# A nanobody against a Pseudomonas GAD-like domain

A tryptophan juts from a strand of the target, a GAD-like domain protein from Pseudomonas, with a helix and an acidic loop nearby. The binder is a 113-residue nanobody. Every structure and outcome here is computed rather than measured, with effects on binding inferred from predicted complexes.

Target sequence: MRDEYLELFIDNMGEATSRREVPASSIDKYRGVLPDRLLAYWQQEGWAGYAGGRFWTVDPDEYTPLLREWIKRSELADIDDYHVIGRTGFGTFYLWGQRYHRKVTVSCADNWVLAMKGEVHTPNPDPDRSLGVFFAMAEPDDFDFEDIEENYLFERAVQRLGPLSESEMYGFVPALSAGGQARIENLQKLDVNVHLMILHQLSHG

Starting nanobody: EVQLVESGGGVVQPGGSLRLSCVASRIIVIGAPRAWYRQTPGNQRDWLATIYSNDIAYYADSVKGRFTVSRDNAKNTVYLQMNSLRPEDTALYYCRDRATGYWGQGTLVTVSS

Predicted starting complex, target first:
Amino acid sequence: MRDEYLELFIDNMGEATSRREVPASSIDKYRGVLPDRLLAYWQQEGWAGYAGGRFWTVDPDEYTPLLREWIKRSELADIDDYHVIGRTGFGTFYLWGQRYHRKVTVSCADNWVLAMKGEVHTPNPDPDRSLGVFFAMAEPDDFDFEDIEENYLFERAVQRLGPLSESEMYGFVPALSAGGQARIENLQKLDVNVHLMILHQLSHG
Amino acid sequence: EVQLVESGGGVVQPGGSLRLSCVASRIIVIGAPRAWYRQTPGNQRDWLATIYSNDIAYYADSVKGRFTVSRDNAKNTVYLQMNSLRPEDTALYYCRDRATGYWGQGTLVTVSS
């Protein structure tokens, strides 16, 4: 039942450590909007956490309205309608455009947006393959966060603060956008939605 | 694929100044942190400074007060202003994009009388 892309993802990232069943209504809502391969993964695996909570597949409804506020500050808002399809334990989000089927990445913690300039306004000829490649190429370090000395934080965060639930993230207090430093002693385990609202207010106010 | 290009290196006398530039192409990047490093022959790259999206920058002790990082988001460019240059600042200077992890090819700074 798992395809070759999902099998490689599991080989690299391990089995899900936390799962939530995806309602049929959510799958129906996103048919024709997100790649069929992603919807198949939702049916097979649920919305789930991987690699100890480094990466999560998520309900787009939970995050998309707020994450579009980061997109609005860029030309991307005039190009496509983006939906959140995944997140890291540190508040990096992966968004998928419904028109052209191109990925955009947003770091709420670092307050940046990343997209491939030559791709975002051109139709993707094979969205299912592109979605599959994203999963197949994924490795745990891709979803980590570097401290100010460029050392990875995730294992230290788990050791200091405990593992993440699906509603939690590791966030810096004070926030990086407010002058905080990316250091282990400044990390807290926080409710993801509450912290994102704070980050939004700091970056947009 | 991200392409980072450093420029502005050259030969300058001790006490002089140079401004380096780091331009990113092929990506739409708004606010990603960008860092400066330098490397002398036979040594590891030394971190110098990082600028974040809110234009707050952090500096290594060796360059605090002499070097300043700034950003022009419209040009997708980060600058390193180097003042009061010393012979030990002679190095190949690199920028790194923190969103992608990619490095530029470097620009040579020589401080020599």

Numbering runs sequentially along each chain and follows no antibody scheme. Residue names such as W112 refer to the target unless marked as the binder's, and numbered positions always belong to the binder. Each step changes the incumbent, the best design so far, and is compared with it.

## CDR1 along the target's strand

What follows from I to Y at position 28, in CDR1, with S to N at position 53, in CDR2? The pair outperforms the starting design in silico and becomes the incumbent. Tyrosine keeps isoleucine's contacts with E75, L76 and K117 and its backbone bond to A115, adding a hydrogen bond to E75 and packing against A115 and V120. Asparagine bonds to the backbones of D110 and N111, where serine bonded only to D110. Either longer reach could help.

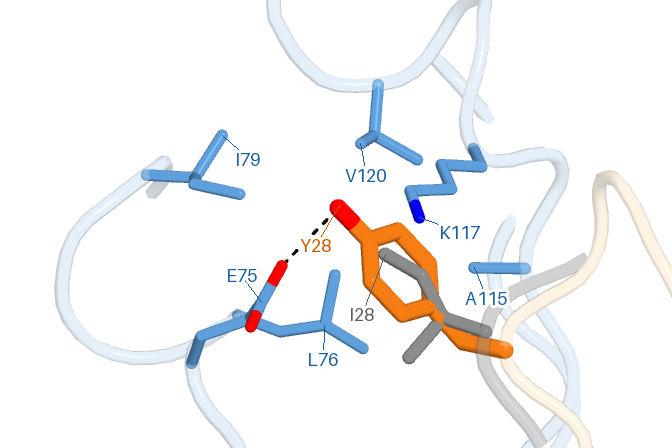
I to Y at position 28 near E75, L76 and K117, with the old side chain gray, the new one orange and target residues blue. The close-ups each come from a single predicted structure, whose polar contacts are dashed; some don't hold up in repeat predictions, and the text doesn't count them.

What about I to T at position 30, in CDR1? It ranks about the same, and the incumbent stays. Threonine gives up isoleucine's packing on V113 but still hydrogen-bonds to that residue's backbone, suggesting that a large hydrophobic side chain is optional here.

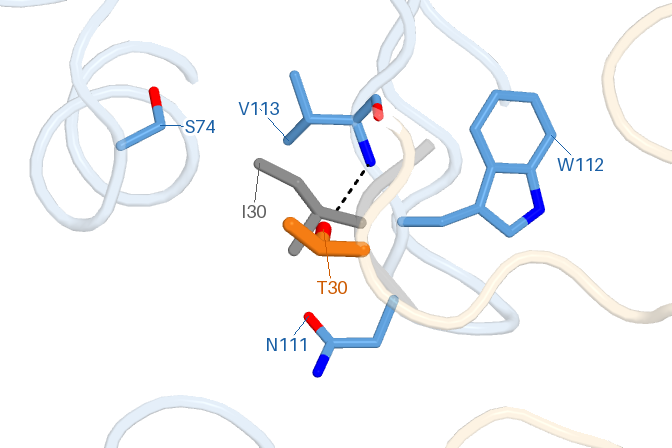
I to T at position 30, beside W112 and V113.

How does CDR1 take Y to W at position 28 with P to M at position 33? The variant ranks far worse. No reliable complex emerges, so there are no new contacts to read. Tryptophan may crowd tyrosine's site by E75, or the loop may need the rigid proline that rested on D110.

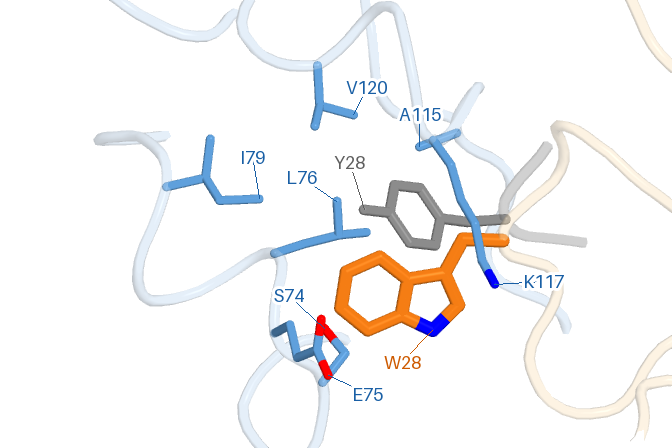
Y to W at position 28, among E75, L76 and K117.

What comes of I to L at position 30 and G to W at position 31? The combination is computed to be unfavorable. Leucine retains the packing and backbone bond with V113, while tryptophan, like glycine, only grazes N111 and W112. These contacts do not explain the decline, though losing glycine could restrict the loop's shape.

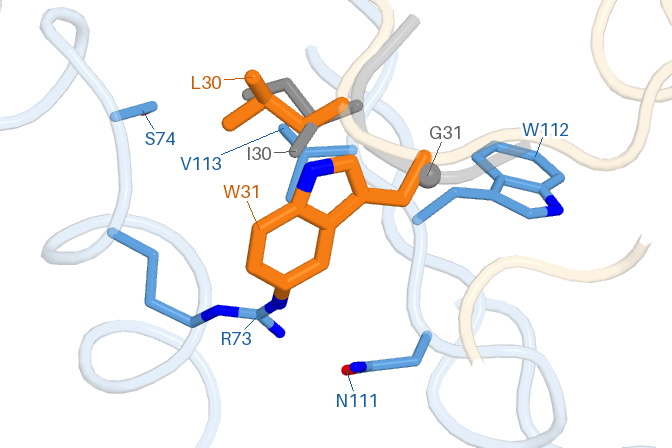
I to L at position 30 and G to W at position 31, near N111, W112 and V113.

## CDR1 and CDR3, facing the helix and acidic loop

Suppose Y to F at position 28 accompanies R to I at position 98, in CDR3? This underperforms badly in silico. Phenylalanine retains only the backbone bond to A115. Arginine had a salt bridge with E146 and a hydrogen bond to the D147 backbone, whereas isoleucine finds no steady partner. A nonpolar side chain plausibly suits this acidic loop poorly.

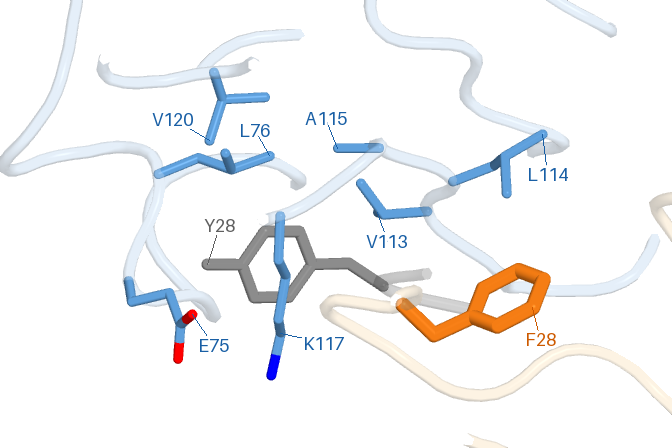
Y to F at position 28, near E75, L76 and A115.

And Y to I at position 28, N to S at position 53 and R to S at position 98? The design ranks worse. The first two changes restore the starting residues, giving up the hydrogen bonds to E75 and N111. Serine at position 98 makes no lasting contact in place of the E146 salt bridge. The cost cannot be divided among them.

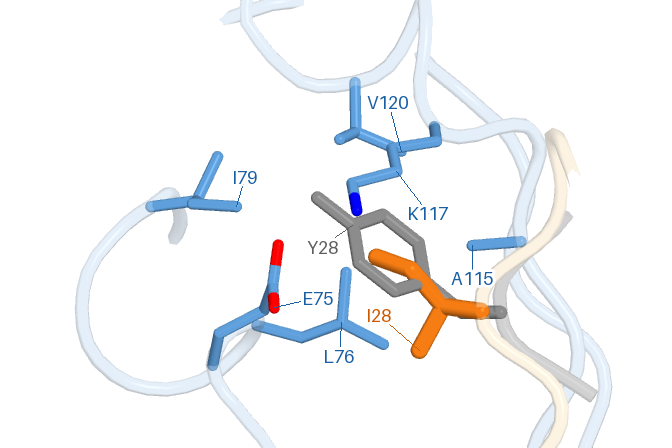
Y to I at position 28, near E75, L76 and K117.

How do A to N at position 32, in CDR1, and R to K at position 98 fare? They underperform in silico. Asparagine lies against W112 as alanine did. Lysine pairs with E146 and E150 but lacks arginine's bond to D147. Since the charge pairing survives, the contacts offer no clear cause.

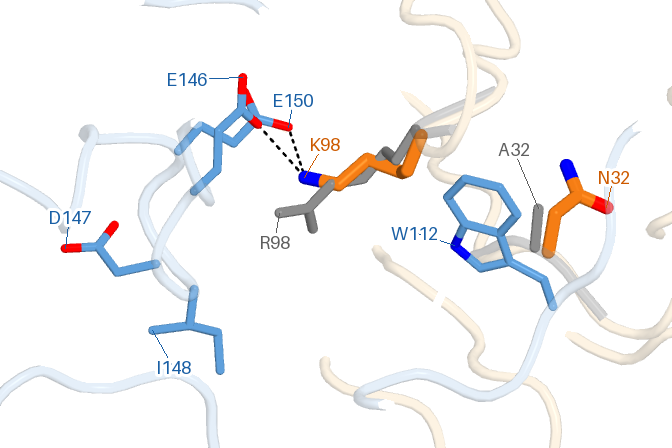
R to K at position 98 and A to N at position 32, with W112, E146 and E150.

What happens with R to K at position 26, P to F at position 33 and A to V at position 99? The trio is computed to be unfavorable. Lysine loses the backbone bond to K117. Phenylalanine adds W112 to proline's contact with D110, and valine adds L114 to alanine's contact with W112, but the binder's A32 loses its hold on W112. Extra packing may not offset these losses.

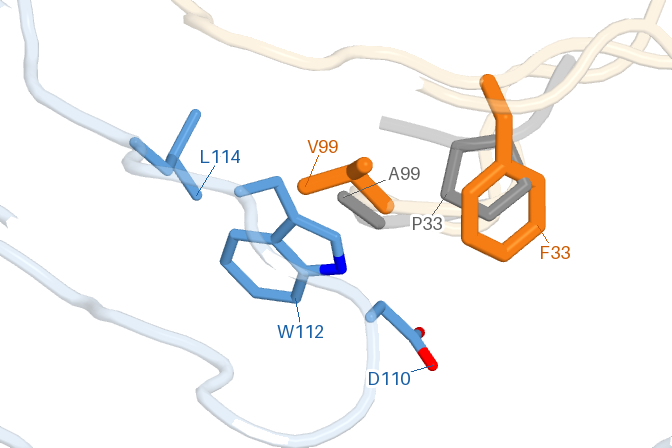
P to F at position 33 and A to V at position 99, around D110, W112 and L114.

What does R to N at position 96, in CDR3, do? It ranks far worse, and no dependable binding pose is predicted. Arginine formed salt bridges with E146 and E150, which a short, neutral amide cannot make. As the only change, it shows that this position matters in this design.

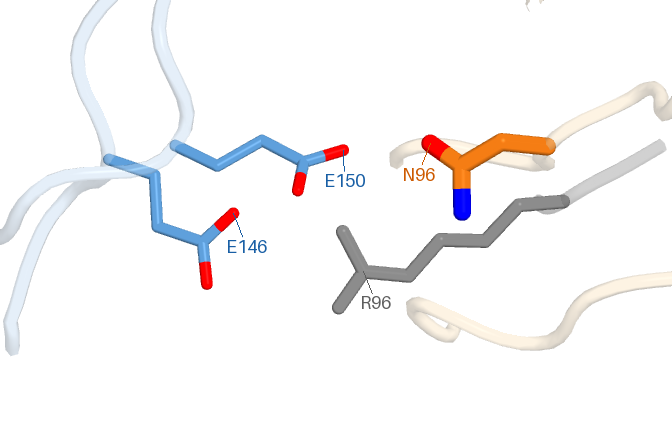
R to N at position 96, facing E146 and E150.

Where do Y to G at position 28 and R to L at position 98 lead? They are computed to be strongly unfavorable, leaving the binder's placement uncertain. Glycine removes the ring that lay against E75 and L76, and leucine cannot supply a salt bridge to E146. Either loss could be responsible.

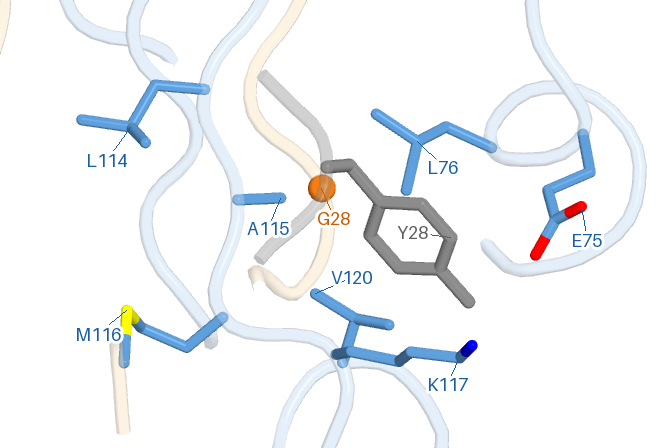
Y to G at position 28, overlaid on the incumbent's pose near E75, L76 and K117.

How does CDR1 respond to V to T at position 29, G to N at position 31 and P to D at position 33? The variant underperforms heavily in silico, with no convincing complex. Valine and glycine only brushed the strand, so loop shape may matter more than their contacts. Aspartate also puts negative charge where proline met D110, inviting repulsion.

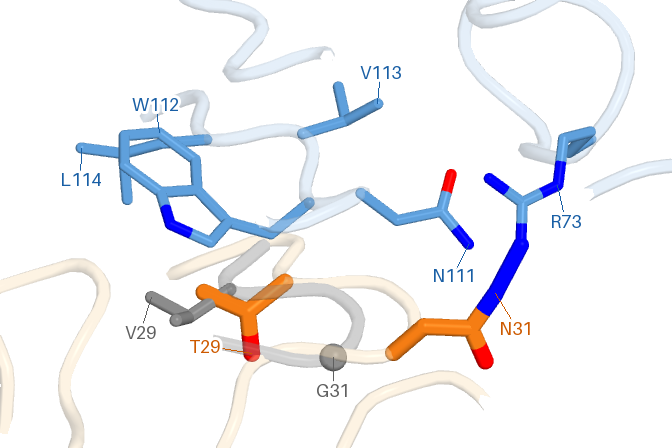
V to T at position 29 and G to N at position 31, along W112, V113 and L114.

What if Y to F at position 28 is paired with I to T at position 30? The ranking is essentially unchanged, and the incumbent remains. Phenylalanine loses the E75 hydrogen bond but keeps most of the packing, while threonine drifts to light contact with the strand. The hydroxyl seems dispensable, which casts suspicion on isoleucine at position 98 in the earlier phenylalanine variant.

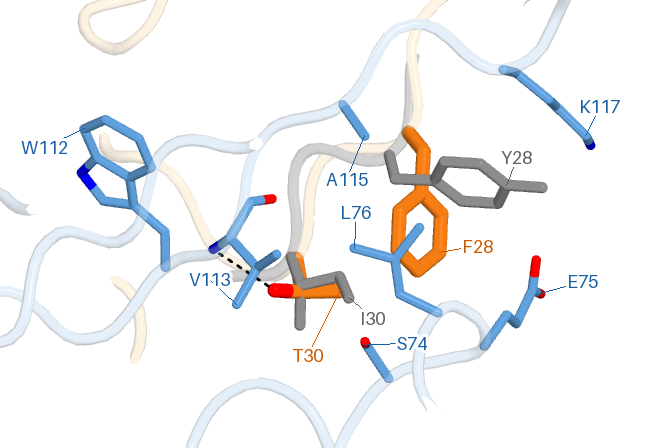
Y to F at position 28 and I to T at position 30, near E75, L76 and V113.

## The acidic patch and the surrounding loops

What is the effect of G to K at position 101, in CDR3? It ranks better and joins the incumbent. Glycine had no steady contact, whereas lysine reaches D142, so positive charge probably complements this acidic surface. The binder's A35 and W47 gain packing on E150 and E149, respectively, and its Y37 loses a hydrogen bond to E150. CDR1 also sits differently in this model, with position 28 against L114 and position 29 against S74 and L76.

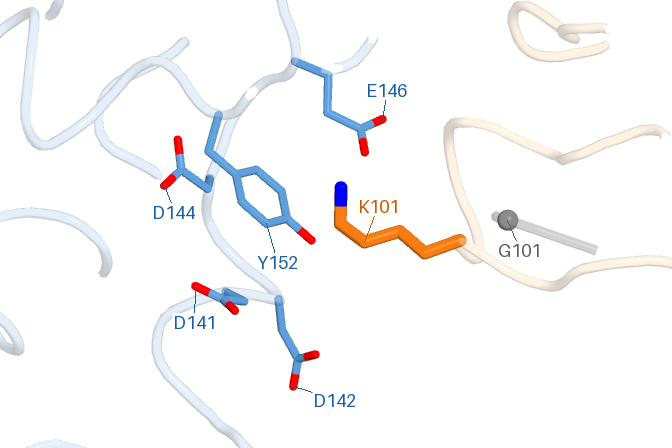
G to K at position 101, near D141, D142 and E146.

How about I to Y at position 30, A to W at position 32 and Y to T at position 58, in CDR2? The set is computed to be highly unfavorable. The new tyrosine keeps the V113 backbone bond but trades packing on W112 and V113 for S74. Tryptophan meets W112 less closely than alanine did. Threonine loses the packing on I148 and Q181 and the bond to G180. Crowding in CDR1 and a gap at CDR2 are both plausible causes.

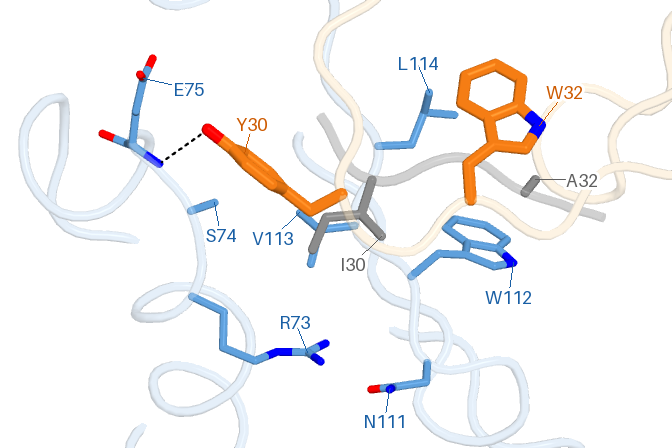
I to Y at position 30 and A to W at position 32, near S74, W112 and V113.

What results from T to Y at position 50, in CDR2, with K to Y at position 101? The design ranks much worse. Position 50 exchanges a hydrogen bond to E150 for packing on I148, and position 101 leaves D142 to lie against E146. Aromatic rings may be poor substitutes for small polar or charged groups among these carboxylates.

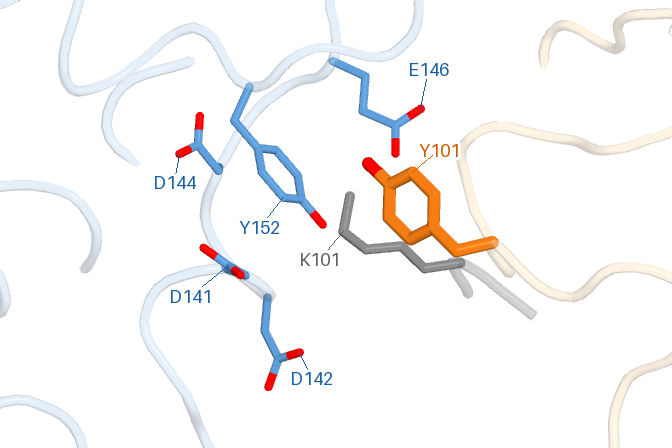
K to Y at position 101, near D142, D144 and E146.

And R to H at position 96? It performs on a par with the incumbent in silico and is not carried forward. The salt bridges with E146 and E150 fade to slight contact, so they appear nonessential here. The contrast with asparagine is unexplained, though histidine is larger and the binder now has lysine at position 101.

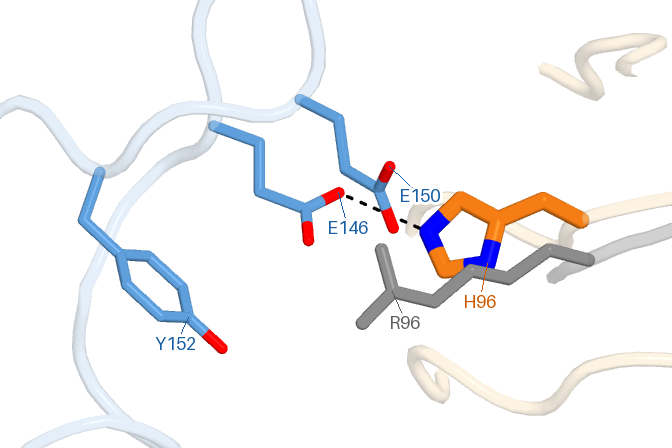
R to H at position 96, beside E146, E150 and Y152.

What do P to R at position 33 and Y to F at position 58 bring? They rank far worse, and the complex cannot be modelled with confidence. Proline had rested on D110 and W112, and tyrosine had met I148, Q181 and the G180 backbone. Every variant lacking this proline has lost ground, hinting at a structural role, but each carries other changes too.

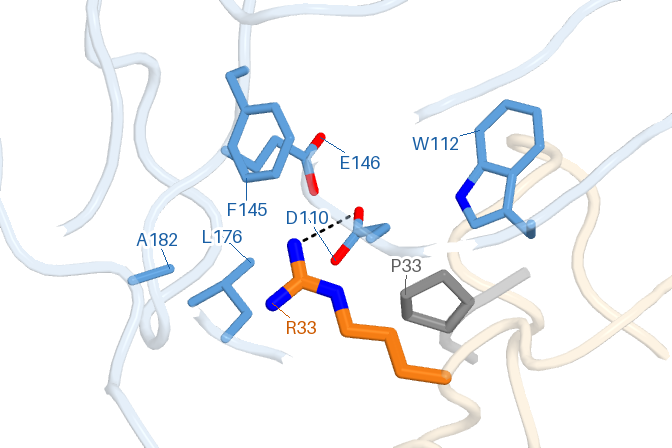
P to R at position 33, near D110, W112 and E146.

What about A to G at position 32, I to N at position 56, in CDR2, and R to S at position 98? Together they outperform the incumbent in silico and replace it. Glycine eases away from W112, and asparagine, like isoleucine, barely reaches G179. Serine hydrogen-bonds to E150, where arginine had paired with E146 and E150. The binder's Y37 regains its E150 bond, its T50 switches from E150 to the I148 backbone, and its Y52 settles on I148. Smaller side chains may allow a closer fit, though no single change can be credited.

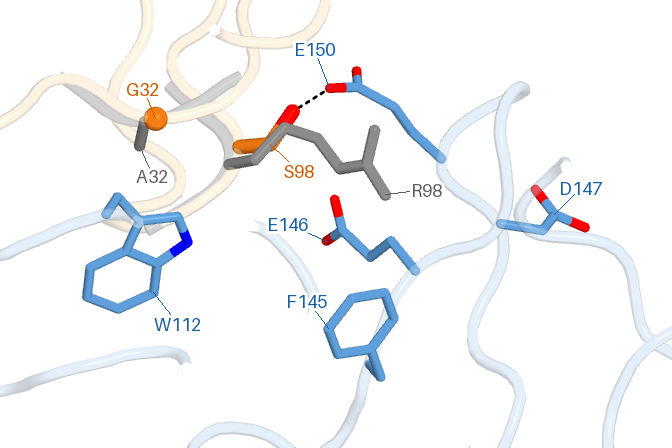
R to S at position 98 and A to G at position 32, with W112, E146 and E150.

## What the predictions favor

That design is the overall best, ranking far better than the start, with a confidently predicted interface. It carries Y at position 28, G at 32, N at 53 and 56, S at 98 and K at 101.

Its sequence: EVQLVESGGGVVQPGGSLRLSCVASRIYVIGGPRAWYRQTPGNQRDWLATIYNNDNAYYADSVKGRFTVSRDNAKNTVYLQMNSLRPEDTALYYCRDSATKYWGQGTLVTVSS

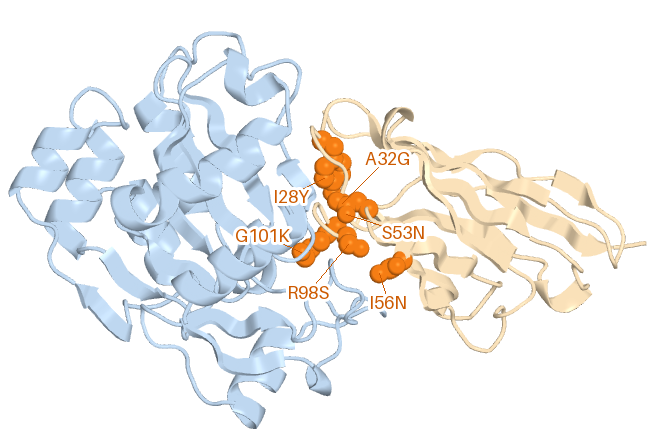
The whole complex, with the target pale blue, the binder pale orange and side chains that differ from the start as orange spheres.

The predictions favor a CDR1 that runs along the target's strand, making backbone bonds from position 26 to K117 and from positions 29 and 30 to V113. Position 30 accepts isoleucine or threonine. Position 28 accepts tyrosine or phenylalanine, although its early contacts do not persist in the best model. Near W112, the better designs keep glycine at 31, small residues at 32 and 99, and proline at 33.

In CDR2, they have asparagines at 53 and 54 bonding to target backbone, and tyrosines at 52 and 58 against I148, helped by the framework tryptophan at 47.

The acidic patch favors positive and polar partners. Lysine at 101, the only gain traced to a single change, ends up paired with E146. Arginine at 96 bridges to E146 and E150, with histidine tolerated, while serine at 98 and tyrosine at 37 hydrogen-bond to E150.

The clearest thing to avoid is asparagine at 96. Evidence from combined changes also argues against replacing the proline at 33, putting bulk at 31 or 32, altering the tyrosine at 58, or facing the acidic loop with hydrophobic side chains at 98 or 101.